User: The target is COX assembly mitochondrial protein from Diacronema lutheri.

Target sequence: MAKANLQLPDCTALLQFEAALFSRRWSARELARLEENAPAVPLVEGMRECLGFLDRIVSGDAPNPAALAQLKMSNMLCVAGKACPDESIRWMQCIQAASSRGGVPAANALCARERRRLERCAQRQASMLVSAALLRDAIAGAPD

Starting minibinder: MSSLVRSSLRKLAAIIARDPEAARRLDRIIESASDPLDALEEIVRELKGRLTEDDKERLRRFADVALIDSSGDFEANIRKYKEVLREIES

Modelled complex:
Amino acid sequence: MAKANLQLPDCTALLQFEAALFSRRWSARELARLEENAPAVPLVEGMRECLGFLDRIVSGDAPNPAALAQLKMSNMLCVAGKACPDESIRWMQCIQAASSRGGVPAANALCARERRRLERCAQRQASMLVSAALLRDAIAGAPD
Amino acid sequence: MSSLVRSSLRKLAAIIARDPEAARRLDRIIESASDPLDALEEIVRELKGRLTEDDKERLRRFADVALIDSSGDFEANIRKYKEVLREIES
Repeated sequence: MAKANLQLPDCTALLQFEAALFSRRWSARELARLEENAPAVPLVEGMRECLGFLDRIVSGDAPNPAALAQLKMSNMLCVAGKACPDESIRWMQCIQAASSRGGVPAANALCARERRRLERCAQRQASMLVSAALLRDAIAGAPD
Repeated sequence: MSSLVRSSLRKLAAIIARDPEAARRLDRIIESASDPLDALEEIVRELKGRLTEDDKERLRRFADVALIDSSGDFEANIRKYKEVLREIES
């Protein structure tokens, strides 16, 4: 860790959704709309459990940069674990096994497939949120 | 910006533009934009003072879509999203 950085999965789109969920007050109608989309319900409910990490990041509760980095890591792992539980477990198991054998360089080399599978899952979940739950409400009533 | 988000932004513009000249200006903004949050910010500025409360609600909902679809730096995207939300409210 100190000499090489672990390659993390790119979950940016999901983290951006979590930030949207936190940053503005969603109406009861908006929440009901997401809950009517069956694939979205467990993801939105799961992300609410992660908002404590995001709130601490935003509130400046971290006493130093290392603590801030740890909060950001915890937030990412929480969100990825909710959105993509199987892929997250497999990636973490791969990282643990590879790190025991050769540290961070081995984890980066040996777990790229698991990392990419997690990234693809995260992208699919974000696309679902865009197309199914959020976009339709924003353009309701538009001419075809 | 994904093609789905760009086409949806055109539909939003059609709802909130009130005259043909505004519609043309919004079309130019949408066609030239690479980032959905930048496009949304320009639209809000173009229509400043002319947005109804229903327009503002649609724009807030689209801001969520725009944020999720934005590529690049996470923290920069969050800052831009918050700026766009403030401009919608003002």

All structures and binding effects discussed here are computed rather than measured.

The first trial is N77H, in the binder's helix 5, where N77 hydrogen-bonds to target Q16. Will the target be bound less tightly in the prediction?

Advisor: Yes, predicted binding is far weaker, and no reliable pose emerges. The bulkier histidine ring probably cannot reproduce asparagine's hydrogen bond. The starting design remains the reference.

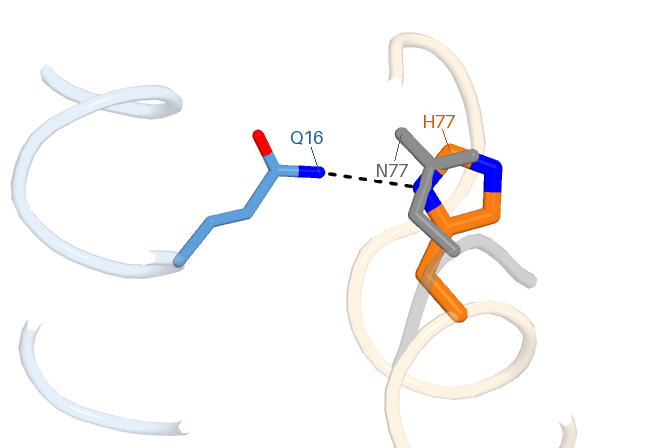
N77H near Q16, with the old side chain gray, the new one orange and target residues blue. The close-ups each come from a single predicted structure, whose polar contacts are dashed; the text counts only contacts that most of the models share.

User: In helix 4, binder I68 rests against target A13, F17 and V130. Evaluate the effect of I68V on predicted affinity.

Advisor: Predicted affinity increases. Valine keeps all three contacts, and its backbone gains a hydrogen bond to target Q16. Being one carbon smaller, it may let the helix settle closer to this nonpolar patch. I68V joins the reference.

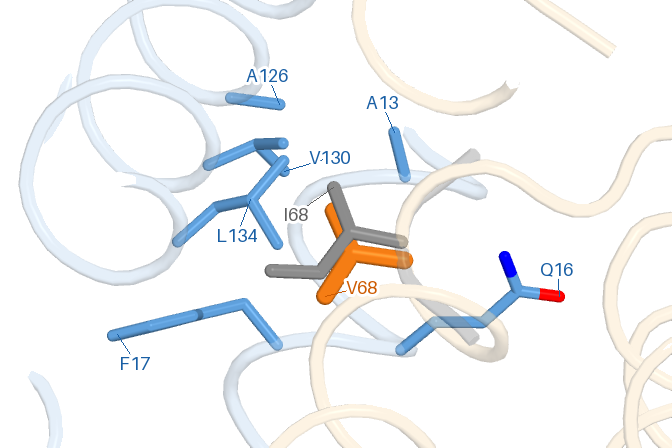
I68V among target A13, Q16, F17 and V130.

User: Binder E57 and R60, in helix 4, have no consistent target contacts. How does E57Y with R60I stack up against the reference?

Advisor: Ahead of it in predicted binding. Y57 lies against target R29, E30 and D137 and hydrogen-bonds to D137, while I60 meets target R24. Two idle positions now add interface, which likely explains the gain, though their shares cannot be separated. Both mutations carry forward.

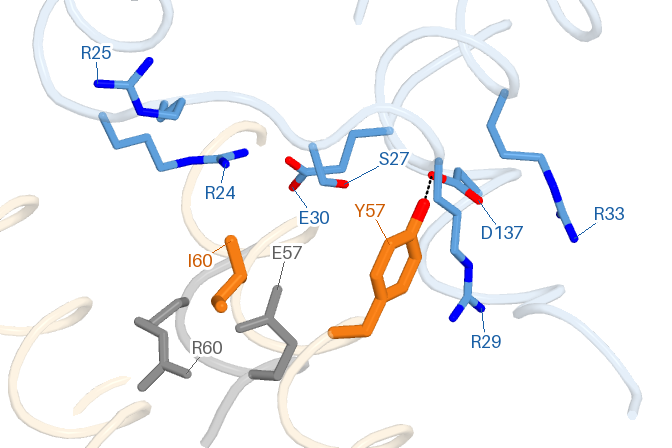
E57Y and R60I with target R24, R29, E30 and D137.

User: Binder L67, in helix 4, touches target Q16 and A20, and its backbone hydrogen-bonds to Q16. Binder Y81, in helix 5, touches target A20 and S23 and hydrogen-bonds to R24. Does L67H with Y81L weaken or strengthen predicted binding?

Advisor: It greatly weakens predicted binding, leaving no dependable pose. Position 67 turns polar and position 81 loses its ring and hydroxyl, so either could be responsible. The reference stays.

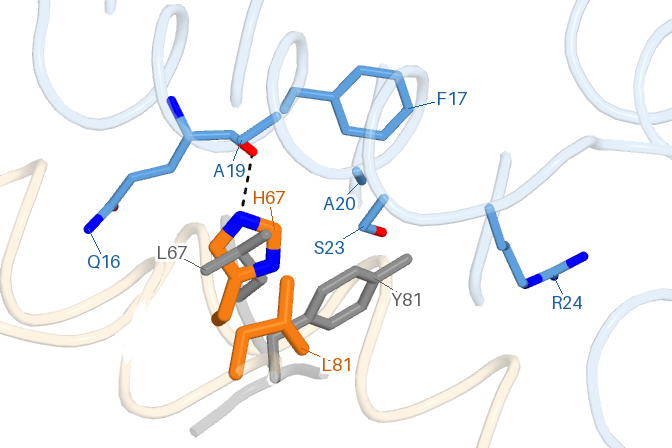
L67H and Y81L with target Q16, A20, S23 and R24.

User: Binder V65, in helix 4, sits against target L134 and L135. Evaluate V65Q: better binder, worse binder or equivalent?

Advisor: A much worse binder, by prediction. The pose shifts: Q65 touches target L135 and I139, and binder L4 and S8 come off L135. A longer, polar side chain probably fits poorly against the two leucines. V65 is kept.

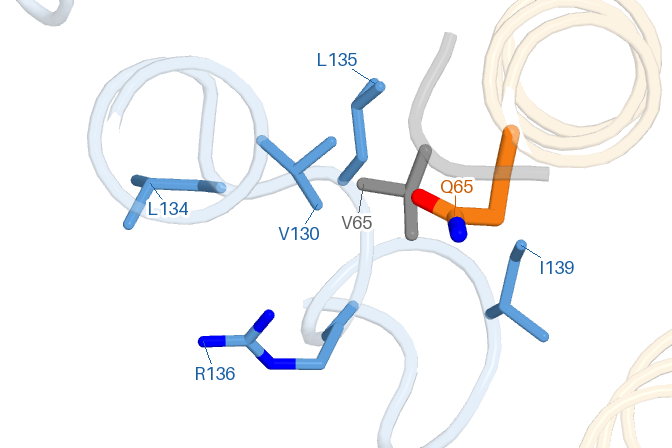
V65Q beside target L134, L135 and I139.

User: Binder S70, in a loop, hydrogen-bonds to target Q16 through its backbone. What is your best estimate of whether S70A strengthens, weakens or preserves binding?

Advisor: It preserves binding, by this estimate. Alanine makes the same backbone bond, so the serine hydroxyl seems dispensable. With no clear gain, the reference keeps S70.

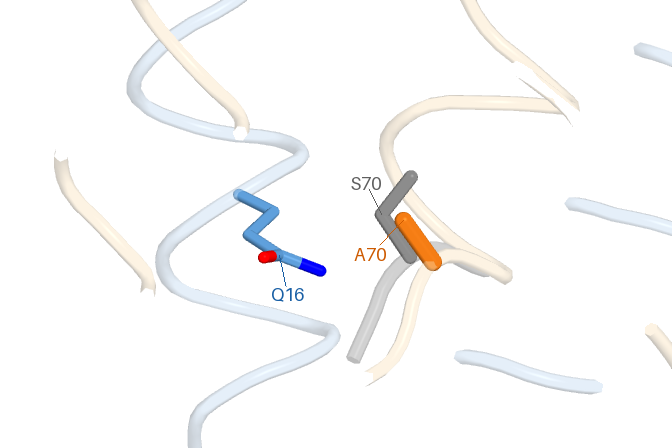
S70A beside target Q16.

User: Binder R61, in helix 4, touches target A138, forms salt bridges with E30 and D137, and lies near the like-charged R24. Binder I78, in helix 5, touches target A19. Will modelled binding be less tight after R61K with I78F?

Advisor: No, it is modelled as tighter. K61 keeps those neighbors but bridges only to E30, and F78 stays on A19. Binder D64 gains contact with target L134, and binder F74 with target A19. Snugger packing may outweigh the lost salt bridge, but neither mutation can be credited alone. Both enter the reference.

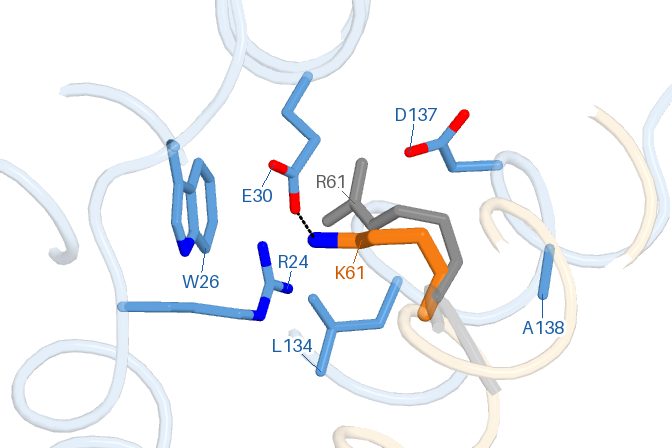
R61K with target R24, E30, D137 and A138.

User: Binder N77 still hydrogen-bonds to target Q16. Evaluate the effect of N77T on predicted affinity.

Advisor: Predicted affinity falls sharply. Threonine hardly reaches Q16, and binder I15 loses target I139 and A142. Together with the histidine result, this suggests that polarity is not enough without asparagine's reach and shape. N77 stays.

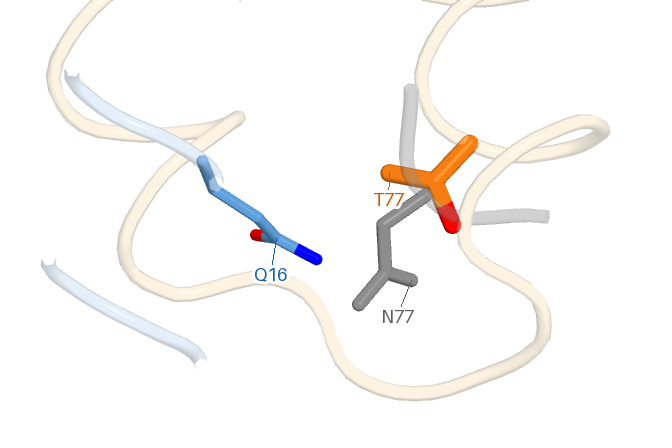
N77T near target Q16.

User: Binder L67 lies against target Q16 and A20, with a backbone hydrogen bond to Q16. How does L67Q stack up against the reference?

Advisor: Far behind it in predicted binding, with no trustworthy pose. Glutamine could offer the same backbone bond, so the likely cause is the loss of a hydrophobic side chain. The reference keeps L67.

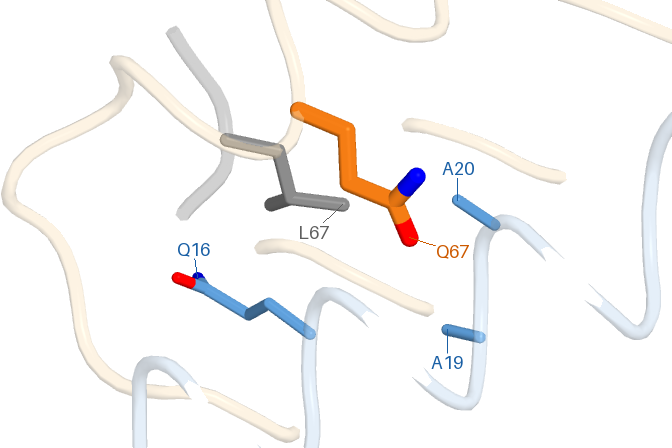
L67Q with target Q16, A19 and A20.

User: In helix 4, binder D54 forms a salt bridge with target R29. Binder K61 forms one with target E30 and touches D137 and A138. Does D54R with K61Y weaken or strengthen predicted binding?

Advisor: It weakens predicted binding. R54 touches target A142 instead, while Y61 meets target R24, E30, R136 and D137 and hydrogen-bonds to E30. The new contacts apparently do not repay two lost salt bridges and lost helix 1 contacts. Neither mutation is kept.

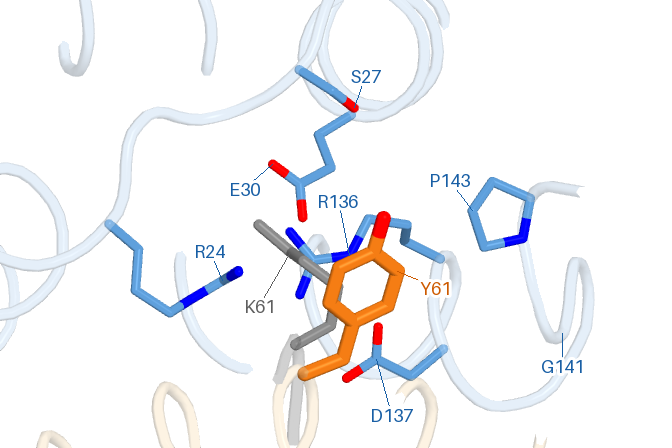
K61Y among target R24, E30, R136 and D137.

User: Binder L4, in helix 1, touches target L135. Binder D64, in helix 4, touches target A20 and L134 and forms a salt bridge with R24. Evaluate L4Y with D64P: better, worse or equivalent?

Advisor: A far worse binder, as modelled. Y4 meets target S131 instead of L135, and P64 retains only A20. Proline removes the salt bridge and may distort the helix, although L4Y could also contribute. The reference is unchanged.

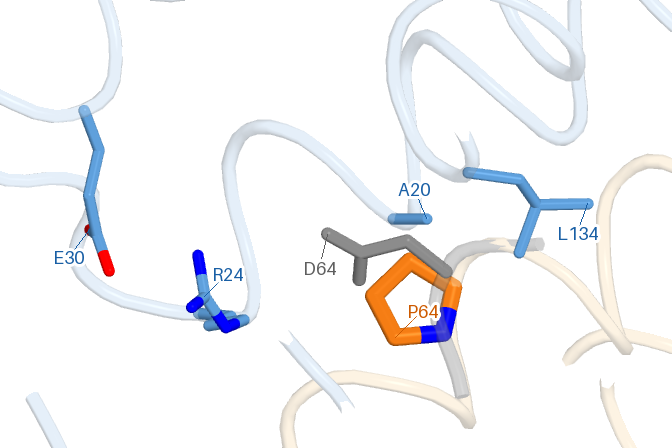
D64P with target A20, R24, E30 and L134.

User: Binder R58, in helix 4, hydrogen-bonds to the backbone of target A138 and A140 and lies near target R29. Would you estimate that R58D strengthens, weakens or preserves binding?

Advisor: It weakens binding, by this estimate. D58 makes no lasting target contact. Aspartate removes the like-charge pairing with R29, but it is short and cannot donate hydrogen bonds to backbone carbonyls, which probably matters more. R58 stays.

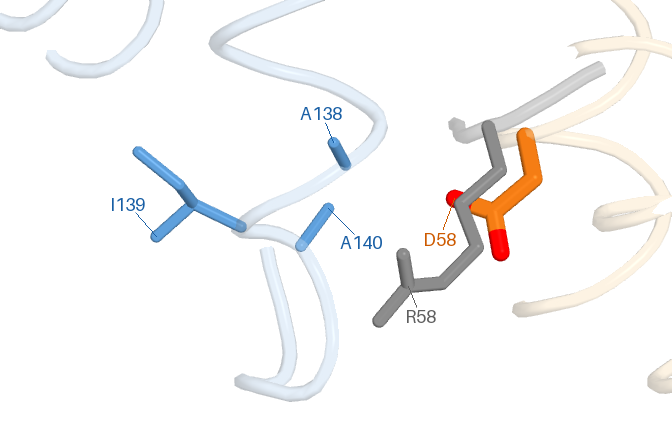
R58D near target A138, I139 and A140.

User: Take binder L67 again, against target Q16 and A20. Will the target be bound less tightly in the prediction after L67I?

Advisor: No, about equally tightly in the prediction. Isoleucine loses A20 but keeps the Q16 contact and backbone bond. Set beside glutamine, this suggests that hydrophobic character matters more here than exact branching. The reference retains leucine.

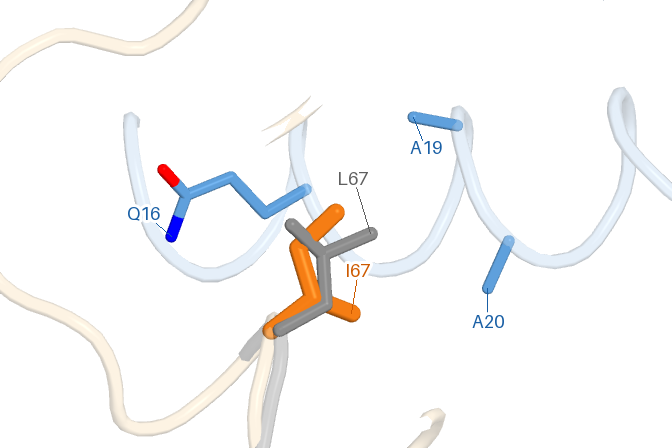
L67I with target Q16, A19 and A20.

User: Binder R58 bonds to the target backbone at A138 and A140, and binder N77 to target Q16. Evaluate the effect of R58L with N77Q on predicted affinity.

Advisor: Predicted affinity drops steeply, and no reliable pose is found. Leucine cannot make arginine's hydrogen bonds, and glutamine may be too long for the Q16 bond. The two effects cannot be separated, and both mutations are discarded.

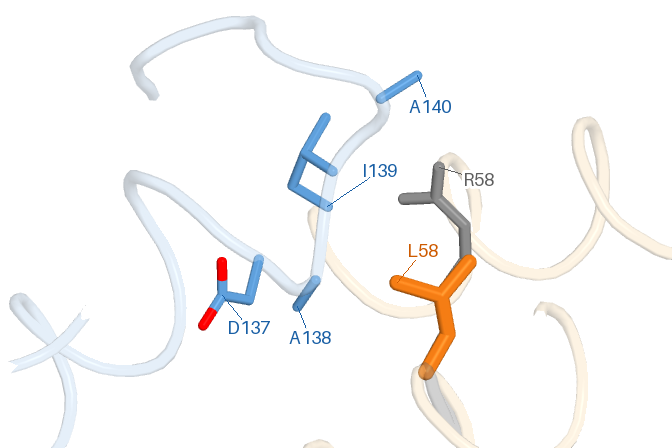
R58L near target D137, A138, I139 and A140.

User: How does R58L with S70Y stack up against the reference? Binder R58 holds the target backbone at A138 and A140, and the backbone of binder S70 bonds to target Q16.

Advisor: Far behind it in predicted binding, without a credible pose. Losing the R58 bonds may hurt, and tyrosine may crowd a loop that accepts alanine, but neither mutation has been tried alone. The reference stands.

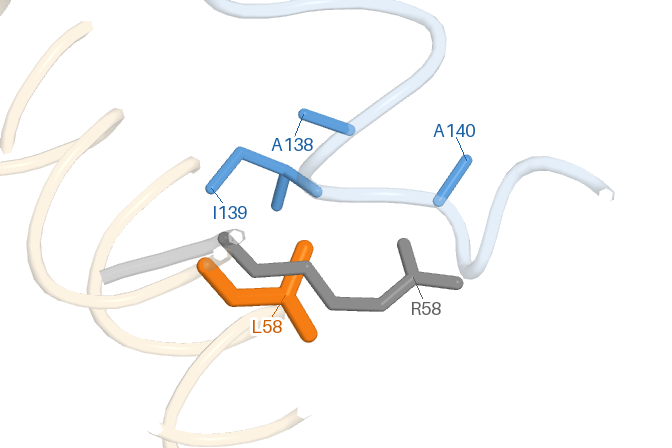
R58L beside target A138, I139 and A140.

User: Does N77Y, at the binder asparagine that hydrogen-bonds to target Q16, weaken or strengthen predicted binding?

Advisor: It strongly weakens predicted binding. Y77 finds no stable target contact, and binder D54 loses its salt bridge to target R29. Like histidine and threonine, tyrosine can form hydrogen bonds but apparently lacks the geometry for this one. N77 remains.

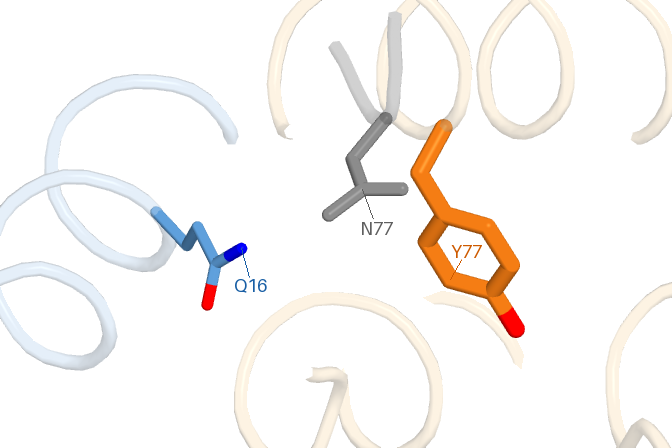
N77Y near target Q16.

User: Binder V68 touches target A13, F17 and V130, and binder N77 bonds to target Q16. Evaluate V68L with N77Y: better, worse or equivalent?

Advisor: A much worse binder by prediction, with no dependable pose. N77Y alone already causes a large predicted loss, so this trial says little about leucine at 68. Neither mutation carries forward.

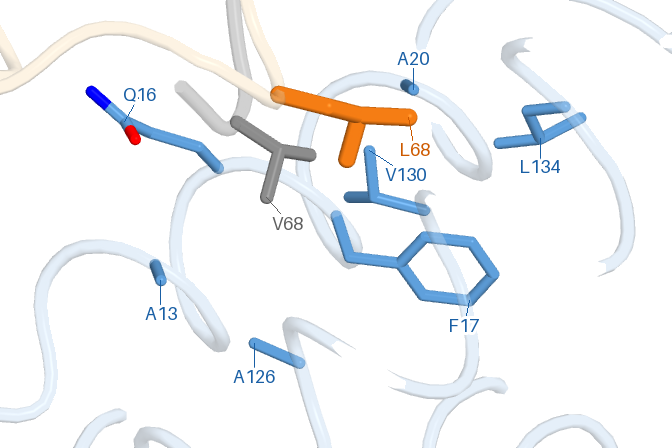
V68L among target A13, F17 and V130.

User: Binder I15, in helix 1, touches target I139 and A142, and binder V68 touches target A13, F17 and V130. What is your estimate for I15E with V68Q: stronger, weaker or preserved binding?

Advisor: Far weaker, by this estimate, and the pose is uncertain. Both mutations put polar groups against nonpolar target surfaces, so either or both could be the cause. The reference holds.

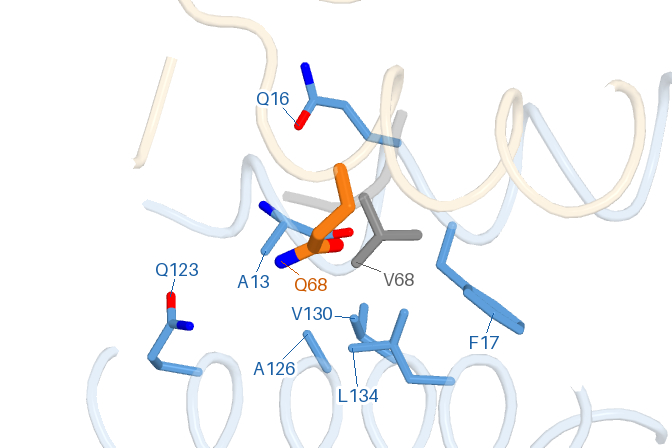
V68Q with target A13, F17 and V130.

User: Binder D64 forms a salt bridge with target R24 and touches A20 and L134, while binder V68 covers target A13, F17 and V130. Will modelled binding be less tight after D64S with V68Q?

Advisor: Yes, it is modelled as far less tight, with no reliable pose. Serine gives up the charge that pairs with R24, and glutamine again faces a nonpolar patch. V68Q is suspect in both of its trials but is never isolated. Neither mutation is kept.

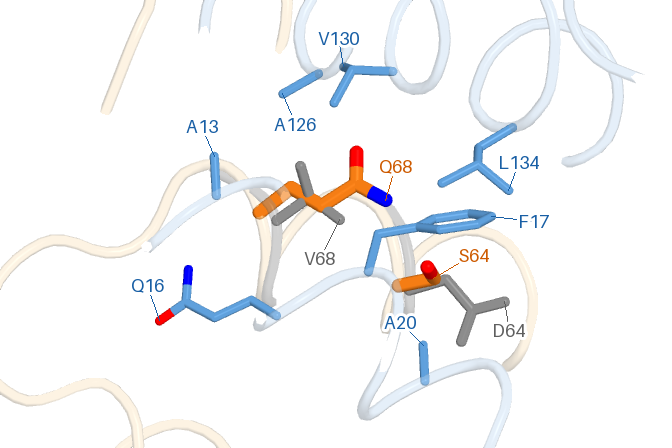
V68Q and D64S laid onto the earlier design's pose, with target A13, F17, A20, V130 and L134.

User: Which design is best overall, and what does this target want from a binder?

Advisor: The best design carries E57Y, R60I, R61K, I68V and I78F. It is predicted to bind far better than the start, and its interface is modelled with confidence.

Final sequence: MSSLVRSSLRKLAAIIARDPEAARRLDRIIESASDPLDALEEIVRELKGRLTEDDKYRLIKFADVALVDSSGDFEANFRKYKEVLREIES

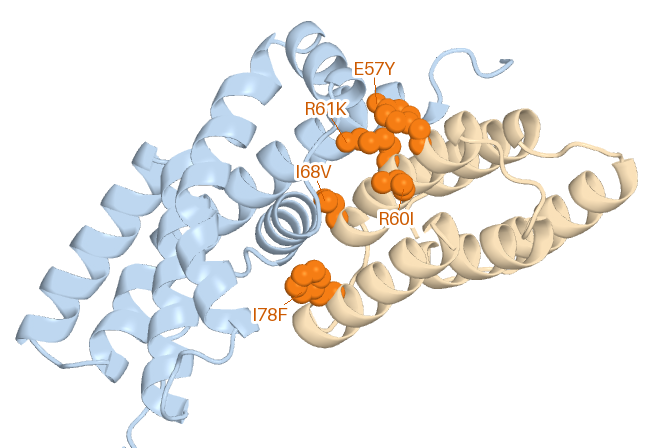
The whole final complex, with the target pale blue, the binder pale orange and side chains that differ from the start as orange spheres.

The predictions favor an interface carried by binder helices 4 and 5, with compact hydrophobic side chains at its center: valine at 65 against target L134 and L135, leucine or isoleucine at 67 beside target Q16, and valine over isoleucine at 68 against target A13, F17 and V130. They also favor asparagine at binder 77 to bond with target Q16, which the binder backbone at 67 and 70 engages too. Position 70 accepts serine or alanine.

Around this center, the predictions favor arginine over aspartate at binder 58, to reach the target backbone at A138 and A140. Paired mutations give less direct support to binder Y57 on target D137, I60 on target R24 and F78 on target A19, and to the salt bridges from binder D54, K61 and D64 to target R29, E30 and R24, respectively.

The clearest things to avoid, by these predictions, are replacing binder N77 and putting polar side chains at 65 or 67. Glutamine at 68 and proline at 64 also look risky, though each appears only alongside another mutation.